A tyrosine on one helix of the target, a PAS domain S-box protein from Methanosarcina horonobensis, meets both helices of a 63-residue minibinder. Beside that helix, the target's strands offer a largely hydrophobic surface. All structures and binding outcomes here are computed predictions, not laboratory measurements.

Target sequence: MLRDITERKKIEKELQESEKKYRNIIETASEGIWISDSEFRTTYINKRMAEMAGYTQDEMIGRYAWDFTDEENKAIIKQNLEKRRQGVDESYESKFLRKDGSPLCTIVSSKSLFDGNGKFMGSMAMFTDITRRKEAETKLKETLDNLEEKVKKRTAELEKAYNSLKESERSLSEAQKNGSHWELGVGCCS

Starting binder: MKILTFEEAYKEAEELLSKIEELLDDDDDDDDDDDREKLRSYMSNLAFYLFMFMIYKVLLKKK

Predicted structure:
Amino acid sequence: MLRDITERKKIEKELQESEKKYRNIIETASEGIWISDSEFRTTYINKRMAEMAGYTQDEMIGRYAWDFTDEENKAIIKQNLEKRRQGVDESYESKFLRKDGSPLCTIVSSKSLFDGNGKFMGSMAMFTDITRRKEAETKLKETLDNLEEKVKKRTAELEKAYNSLKESERSLSEAQKNGSHWELGVGCCS
Amino acid sequence: MKILTFEEAYKEAEELLSKIEELLDDDDDDDDDDDREKLRSYMSNLAFYLFMFMIYKVLLKKK
């Protein structure tokens, strides 16, 4: 019927306009946005996420998140994605490799979508770059470890010096007693 | 979370947009951690509604 066709076209137009509007806003968000389908293929990535990873958006569409990491982290990412299929929405740290091979450390926060029958339809994740924070934490730990080693070394040196001084005081006390006996004893050799 | 109807998702997303626009258009240059956390939460939720709209587009084309 003509009315049914017009109403459907109106709904399609509103949907397209809304999707475009929200995409434009999300495209410039300060955090990374990553949307995947029910098989975890990338369907959308915002500009910030692509910049963090060092890829173009087109290079990332259709690929899996575990394609952007080393072998150690691949299993961890797959395990966390499987939790999303079960409806577990978590925040966790995740490590990726940028296109240039440098490390990208992130905090990931995810939300999963299900249809009315409970079928998993995919998920959206937000990524915060914490690479600078992790580098600062590592440097601080190295500084604290170095300081701790210096304290241990100095404490041992002070303890050794104290024991040497204590032994010198005992030896001097014994010599003074022996010298007093010799002064009183006159003629004693030793 | 279960998928919402188009009308429900549209209403929720437009309310979020209004809140985001208020935060971004505020002339008070307040770097309050609460405002930053609010914006992060709103953007996360808006991205999730964008995901729903992408699903609605696919479902509508199959009809």
């Amino acid at each position: 019927m003509l009315r049914d066709i017009t109403e459907r076209k109106k709904i399609e137009k509103e949907l397209q306009e809304s999707e475009k509007k929200y995409r434009n806003i999300i495209e410039t968000a300060s955090e990374g946005i990553w949307i995947s389908d029910s098989e975890f293929r990338t369907t959308y990535i915002n500009k910030r996420m692509a910049e963090m990873a060092g890829y173009t958006q087109d290079e990332m569409i259709g690929r899996y998140a575990w394609d952007f990491t080393d072998e150690e982290n691949k299993a961890i990412i797959k395990q966390n994605l499987e939790k999303r299929r079960q409806g577990v929405d978590e925040s966790y740290e995740s490590k990726f490799l940028r296109k240039d091979g440098s490390p990208l450390c992130t905090i990931v926060s995810s939300k999963s979508l299900f249809d009315g029958n409970g079928k998993f339809m995919g998920s959206m994740a937000m990524f915060t770059d914490i690479t600078r924070r992790k580098e600062a934490e590592t440097k601080l730990k190295e500084t604290l470890d170095n300081l701790e080693e210096k304290v241990k070394k100095r404490t041992a040196e002070l303890e050794k010096a104290y024991n040497s001084l204590k032994e010198s005081e005992r030896s001097l006390s014994e010599a003074q007693k022996n010298g007093s006996h010799w002064e009183l004893g006159v003629g004693c050799c030793s | 979370m279960k998928i919402l109807t188009f009308e429900e998702a549209y209403k929720e997303a437009e309310e979020l947009l209004s809140k985001i626009e208020e935060l971004l258009d505020d002339d008070d240059d307040d770097d309050d951690d609460d405002d930053r956390e609010k914006l992060r939460s709103y953007m996360s939720n808006l991205a999730f509604y964008l995901f729903m709209f992408m699903i609605y587009k696919v479902l509508l084309k199959k009809k």

That tyrosine is Y22. The binder's first helix runs along the target helix that carries it, the second lies across both that helix and the strands, and the N-terminal loop pairs with a strand's backbone. Each candidate is made from the template, meaning the best design so far, and compared with it.

What does L50->Y/F51->Y do in the second helix? It is expected to reduce affinity sharply. In the template, binder L50 nestles among target E19, Y22, R23, I26 and Y44, while binder F51 rests on target I35, L113, G122 and S123. The candidate has no reliable predicted pose, so the cause is an inference: these enclosed spots may lack room for larger side chains with polar hydroxyls.

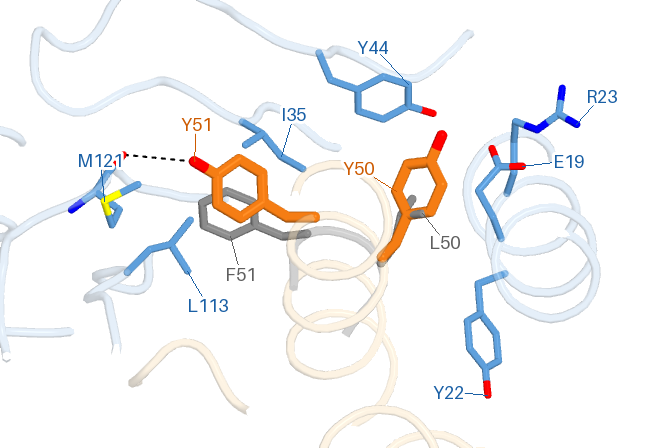
L50->Y/F51->Y, with old side chains in gray, new ones in orange, and target residues including Y22, I35 and L113 in blue. Only one of the repeated predictions is pictured each time, with dashes for its possible hydrogen bonds; some don't hold up in repeat predictions, and the text doesn't count them.

How about K2->L/F6->M, near the N-terminus? Predicted affinity falls steeply, and the binder cannot be placed with confidence. Binder K2 only grazes the target from L113 to G116, whereas F6, in the first helix, leans on target E14 and L15. Trading that flat ring for a flexible chain is a plausible cost, though neither substitution is tested alone.

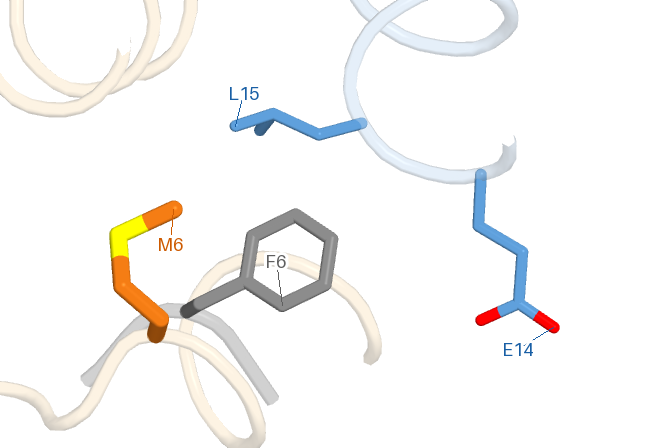
F6->M beside target E14 and L15.

What happens with F6->Y/A13->K in the first helix? This pair is expected to reduce affinity. Binder K13 keeps alanine's contact with target Y22 and adds a hydrogen bond to S18, but binder Y6 finds no stable partner.

Neighbouring contacts shift too. Binder E14 gives up its salt bridge to target K21 and its hydrogen bond to Y22, bonding to S18 instead. Target K21 loses binder L17 and pairs with binder E21, while binder Y10 reaches target L15. The new contacts apparently do not repay the losses, and the template stays.

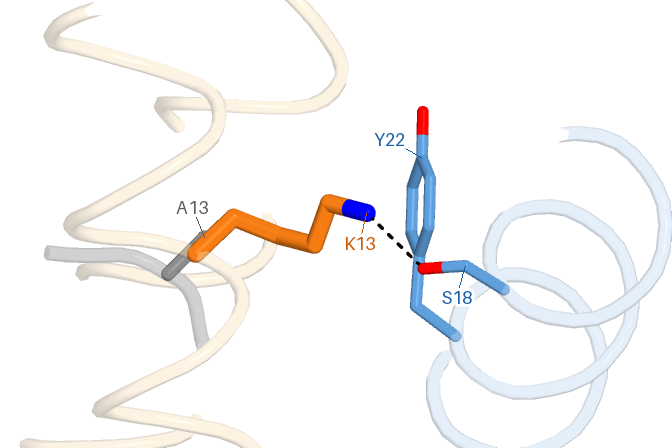
A13->K with target S18 and Y22.

Where does R40->A/N45->D lead in the second helix? To a large expected loss of affinity, with no dependable pose. Alanine cannot form binder R40's salt bridge to target E31. Binder N45 hydrogen-bonds to target K111, and aspartate could in principle pair with that lysine too, so the missing arginine is the likelier problem.

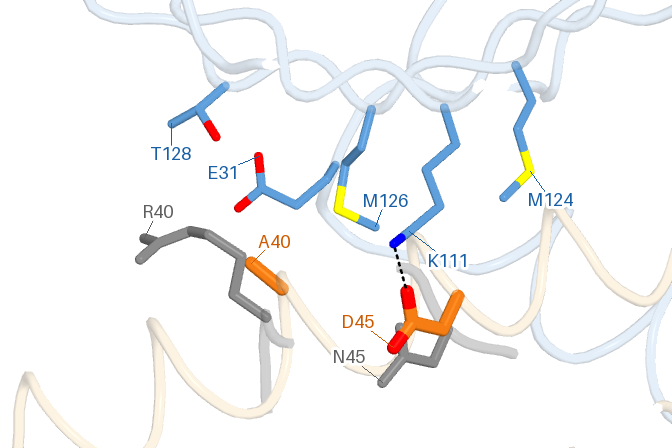
R40->A/N45->D near target E31, K111 and M126.

What about changing both ends, with I3->S/K63->W? Modelled binding is much weaker, and the binder's position becomes uncertain. Binder I3 lies against target L113 and shares a backbone hydrogen bond with F114, while binder K63 has no lasting contact. Serine retains the backbone groups, but may offer too little hydrophobic surface to hold the loop down.

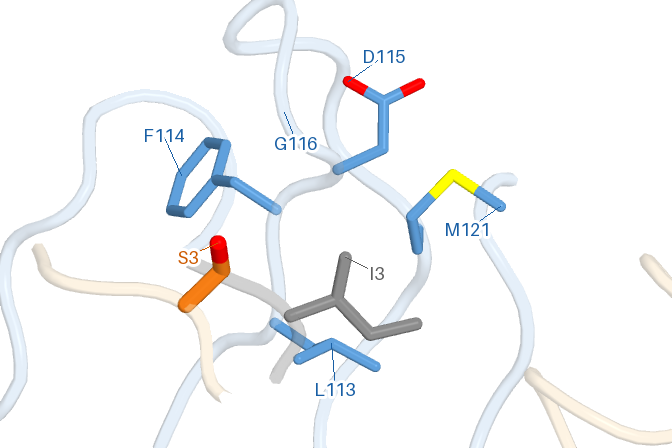
I3->S alongside target L113, F114 and M121.

How does E14->R/F53->M, one substitution in each helix, fare? It is expected to reduce affinity greatly. In the template, binder E14 bonds to target K21 and Y22, and binder F53 covers target L15, S18, E19 and Y22. No trustworthy pose emerges, but arginine would put a positive charge beside a lysine, and methionine lacks the ring's broad face.

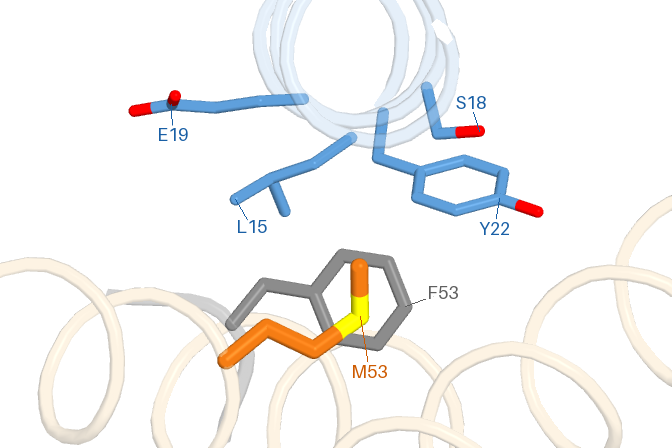
F53->M against target L15, S18, E19 and Y22.

And F53->I/K63->I? Predicted affinity drops far below the template's, with no settled pose. Since binder K63 holds nothing steadily, suspicion falls on position 53. Isoleucine is hydrophobic, but it is short and branched near the backbone, and probably cannot span the target helix from L15 to Y22 as phenylalanine does.

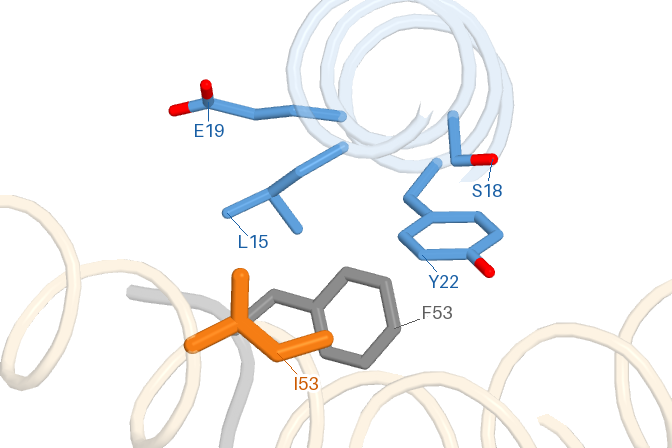
F53->I with target L15, S18, E19 and Y22.

What comes of Y56->R/L60->R, late in the second helix? A steep reduction in affinity is expected. Binder Y56 rests on target L15, while binder L60 touches target E12 and hydrogen-bonds through its backbone to R8. The candidate cannot be reliably positioned. Arginines might suit the nearby glutamates, but could also repel target R8 and cover L15 poorly.

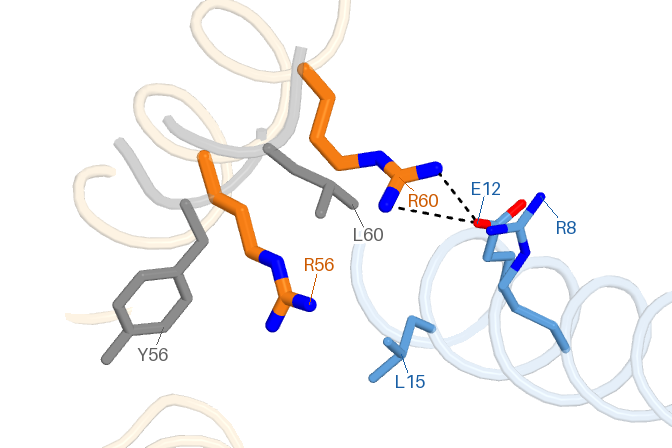
Y56->R/L60->R near target R8, E12 and L15.

What is the effect of R40->M/M43->W, earlier in that helix? Computed affinity is far lower, and no clear binding mode remains. Binder R40's salt bridge to target E31 is again removed. Binder M43 fits against target I25, I26 and A29, where tryptophan's double ring may be awkward, but the two effects cannot be separated.

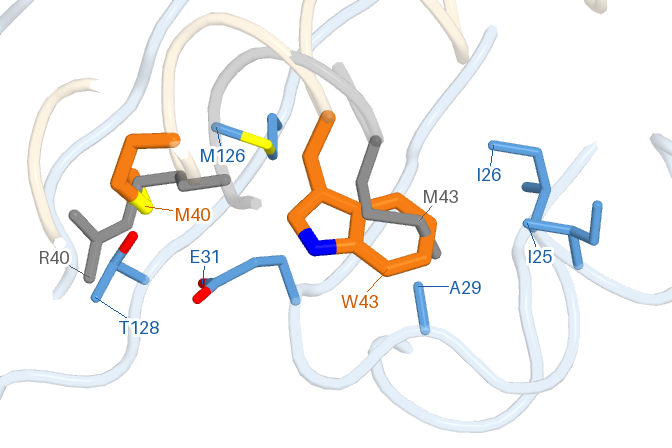
R40->M/M43->W beside target I25, I26, A29 and E31.

How does the second helix take F48->Y/F53->M? The pair is expected to reduce affinity substantially, and it leaves the pose unresolved. Binder F48 lies over target K111, S112, L113 and M124, where an added hydroxyl may be hard to bury. This candidate also repeats the loss of the F53 ring, which could be enough by itself.

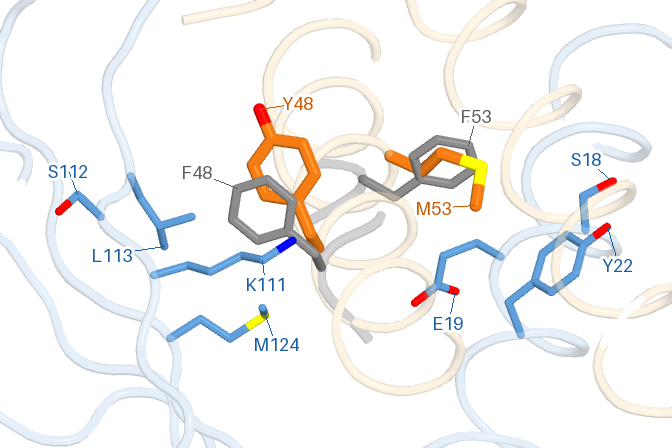
F48->Y/F53->M with target Y22, K111, L113 and M124.

What does F51->Y/Y56->L bring in the same helix? Much weaker predicted binding, without a credible pose. Binder position 51 again carries a hydroxyl toward target I35 and L113, consistent with a pocket that prefers a nonpolar ring. Leucine at binder position 56 may also reach target L15 less well than tyrosine.

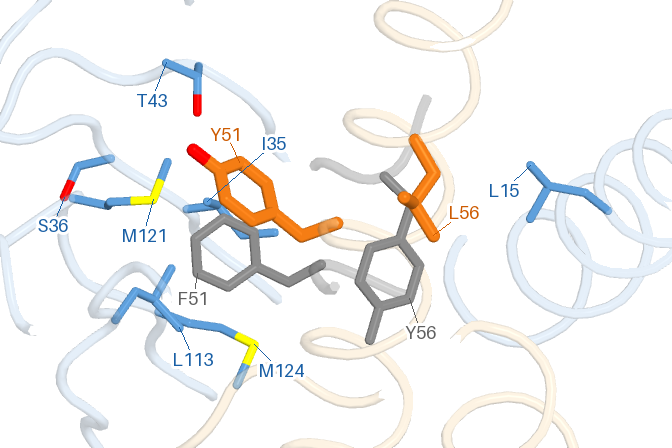
F51->Y/Y56->L among target L15, I35, L113 and M121.

What follows from M1->G/L46->E? Expected affinity declines heavily, and the placement is unreliable. Binder M1 pairs with target S112 and F114 through its backbone, which glycine could also do, though more floppily. Binder L46, in the second helix, sits against target Y22, I25 and I26, and burying a charge in that greasy patch is probably costly.

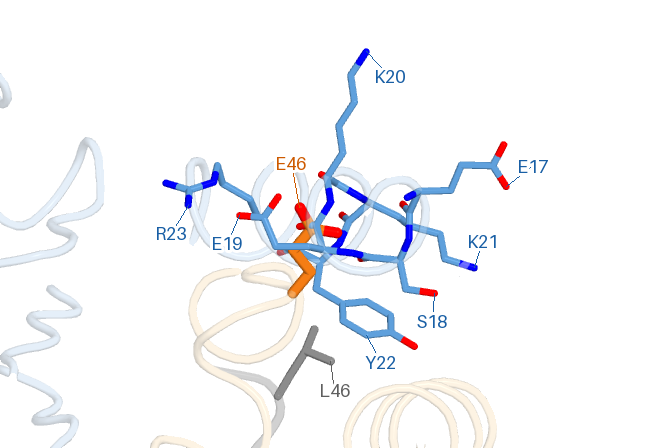
L46->E overlaid on the template's pose, with target residues E17 through R23.

How does F6->V/E14->Y play out in the first helix? It is expected to reduce affinity severely, with no well-defined complex. Valine probably falls short of the target E14 and L15 surface that binder F6 covers. Tyrosine at binder position 14 cannot reproduce glutamate's salt bridge to target K21, so either substitution could be responsible.

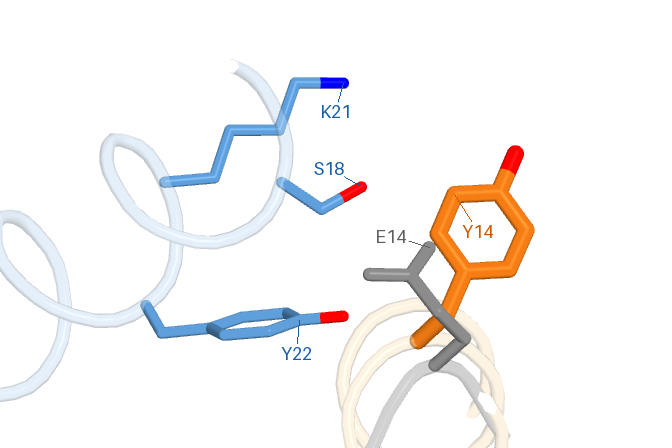
E14->Y near target S18, K21 and Y22.

What happens with M43->Y/K63->Q? This pair is expected to enhance affinity greatly, and it becomes the template. Where binder M43 touches target I25, I26 and A29, Y43 rests on A29 alone. Binder Q63, like the lysine before it, has no stable contact, while binder I3 newly reaches target M121.

These contacts do not readily explain so large a gain. A rigid ring at position 43 may seat the helix better, but neither substitution is isolated. The earlier tryptophan there came with the loss of R40, so it does not rule this out.

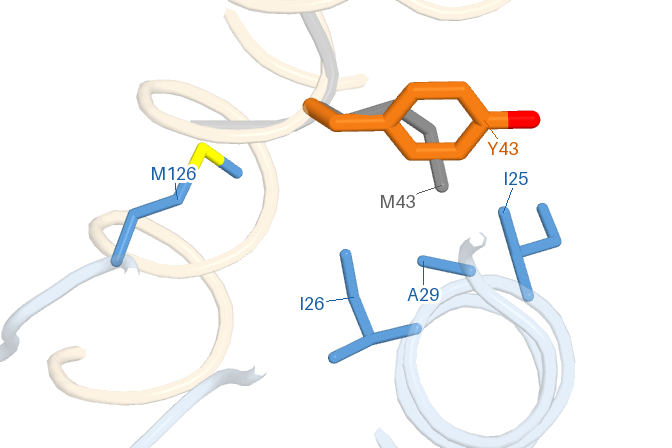
M43->Y beside target I25, I26, A29 and M126.

What does I3->L/S44->Y do on this template? Predicted affinity rises, and both substitutions are kept. Binder S44, in the second helix, touches only target M126. The new tyrosine spreads over target S109, K111, M124 and M126 and hydrogen-bonds to the backbone of S110.

Binder L3 preserves the contact with target L113 and the backbone bond to F114, but lets go of M121. Target K111 loses its hydrogen bond to binder N45 and gains contact with binder M1. The tyrosine seems the likelier source of the gain, since both its ring and its hydroxyl can find partners, though leucine may contribute.

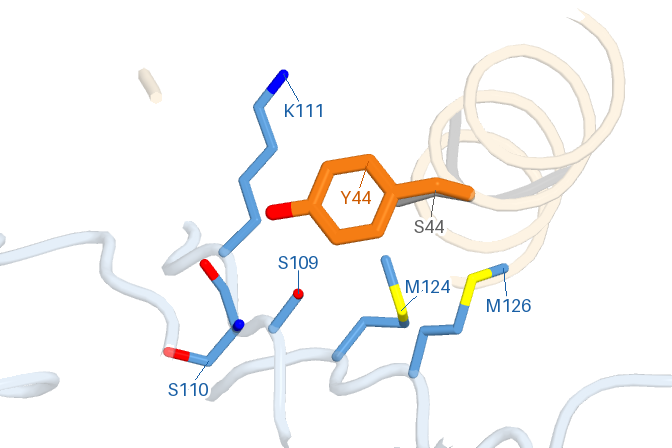
S44->Y over target S109, S110, K111, M124 and M126.

The best design overall carries I3->L/M43->Y/S44->Y/K63->Q and is expected to bind far more strongly than the starting binder, with a confidently modelled interface.

Final binder: MKLLTFEEAYKEAEELLSKIEELLDDDDDDDDDDDREKLRSYYYNLAFYLFMFMIYKVLLKKQ

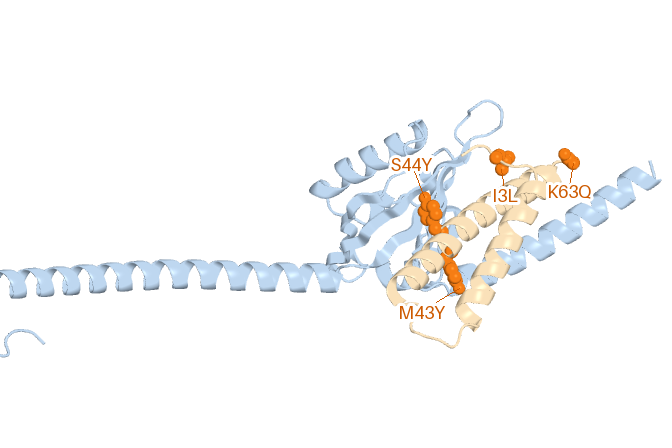
The whole final complex, with the target in pale blue, the binder in pale orange, and side chains that differ from the start as orange spheres.

For this target, the predictions favor a hydrophobic second helix that bridges the target's helix and strands. Binder L46 and L50 lie by target Y22 and I26, with the small A47 alongside. Phenylalanines at binder positions 48 and 51 cover the strands around target L113, and another at 53 spans target L15 to Y22. Tyrosines are favored at binder positions 43 and 44, where in the final design the first meets target I25 and A29 and the second lies across the strands.

Around this core, the predictions favor keeping binder E14 opposite target K21, binder R40 opposite target E31, and binder F6 and Y56 on target L15. An aliphatic residue at binder position 3 suits the loop that pairs with target F114. They disfavor candidates that break those salt bridges, put charges at binder positions 46, 56 or 60, replace F6 or F53, or introduce tyrosine at 48, 50 or 51. Because every substitution comes paired with another, each preference for a single position remains an inference.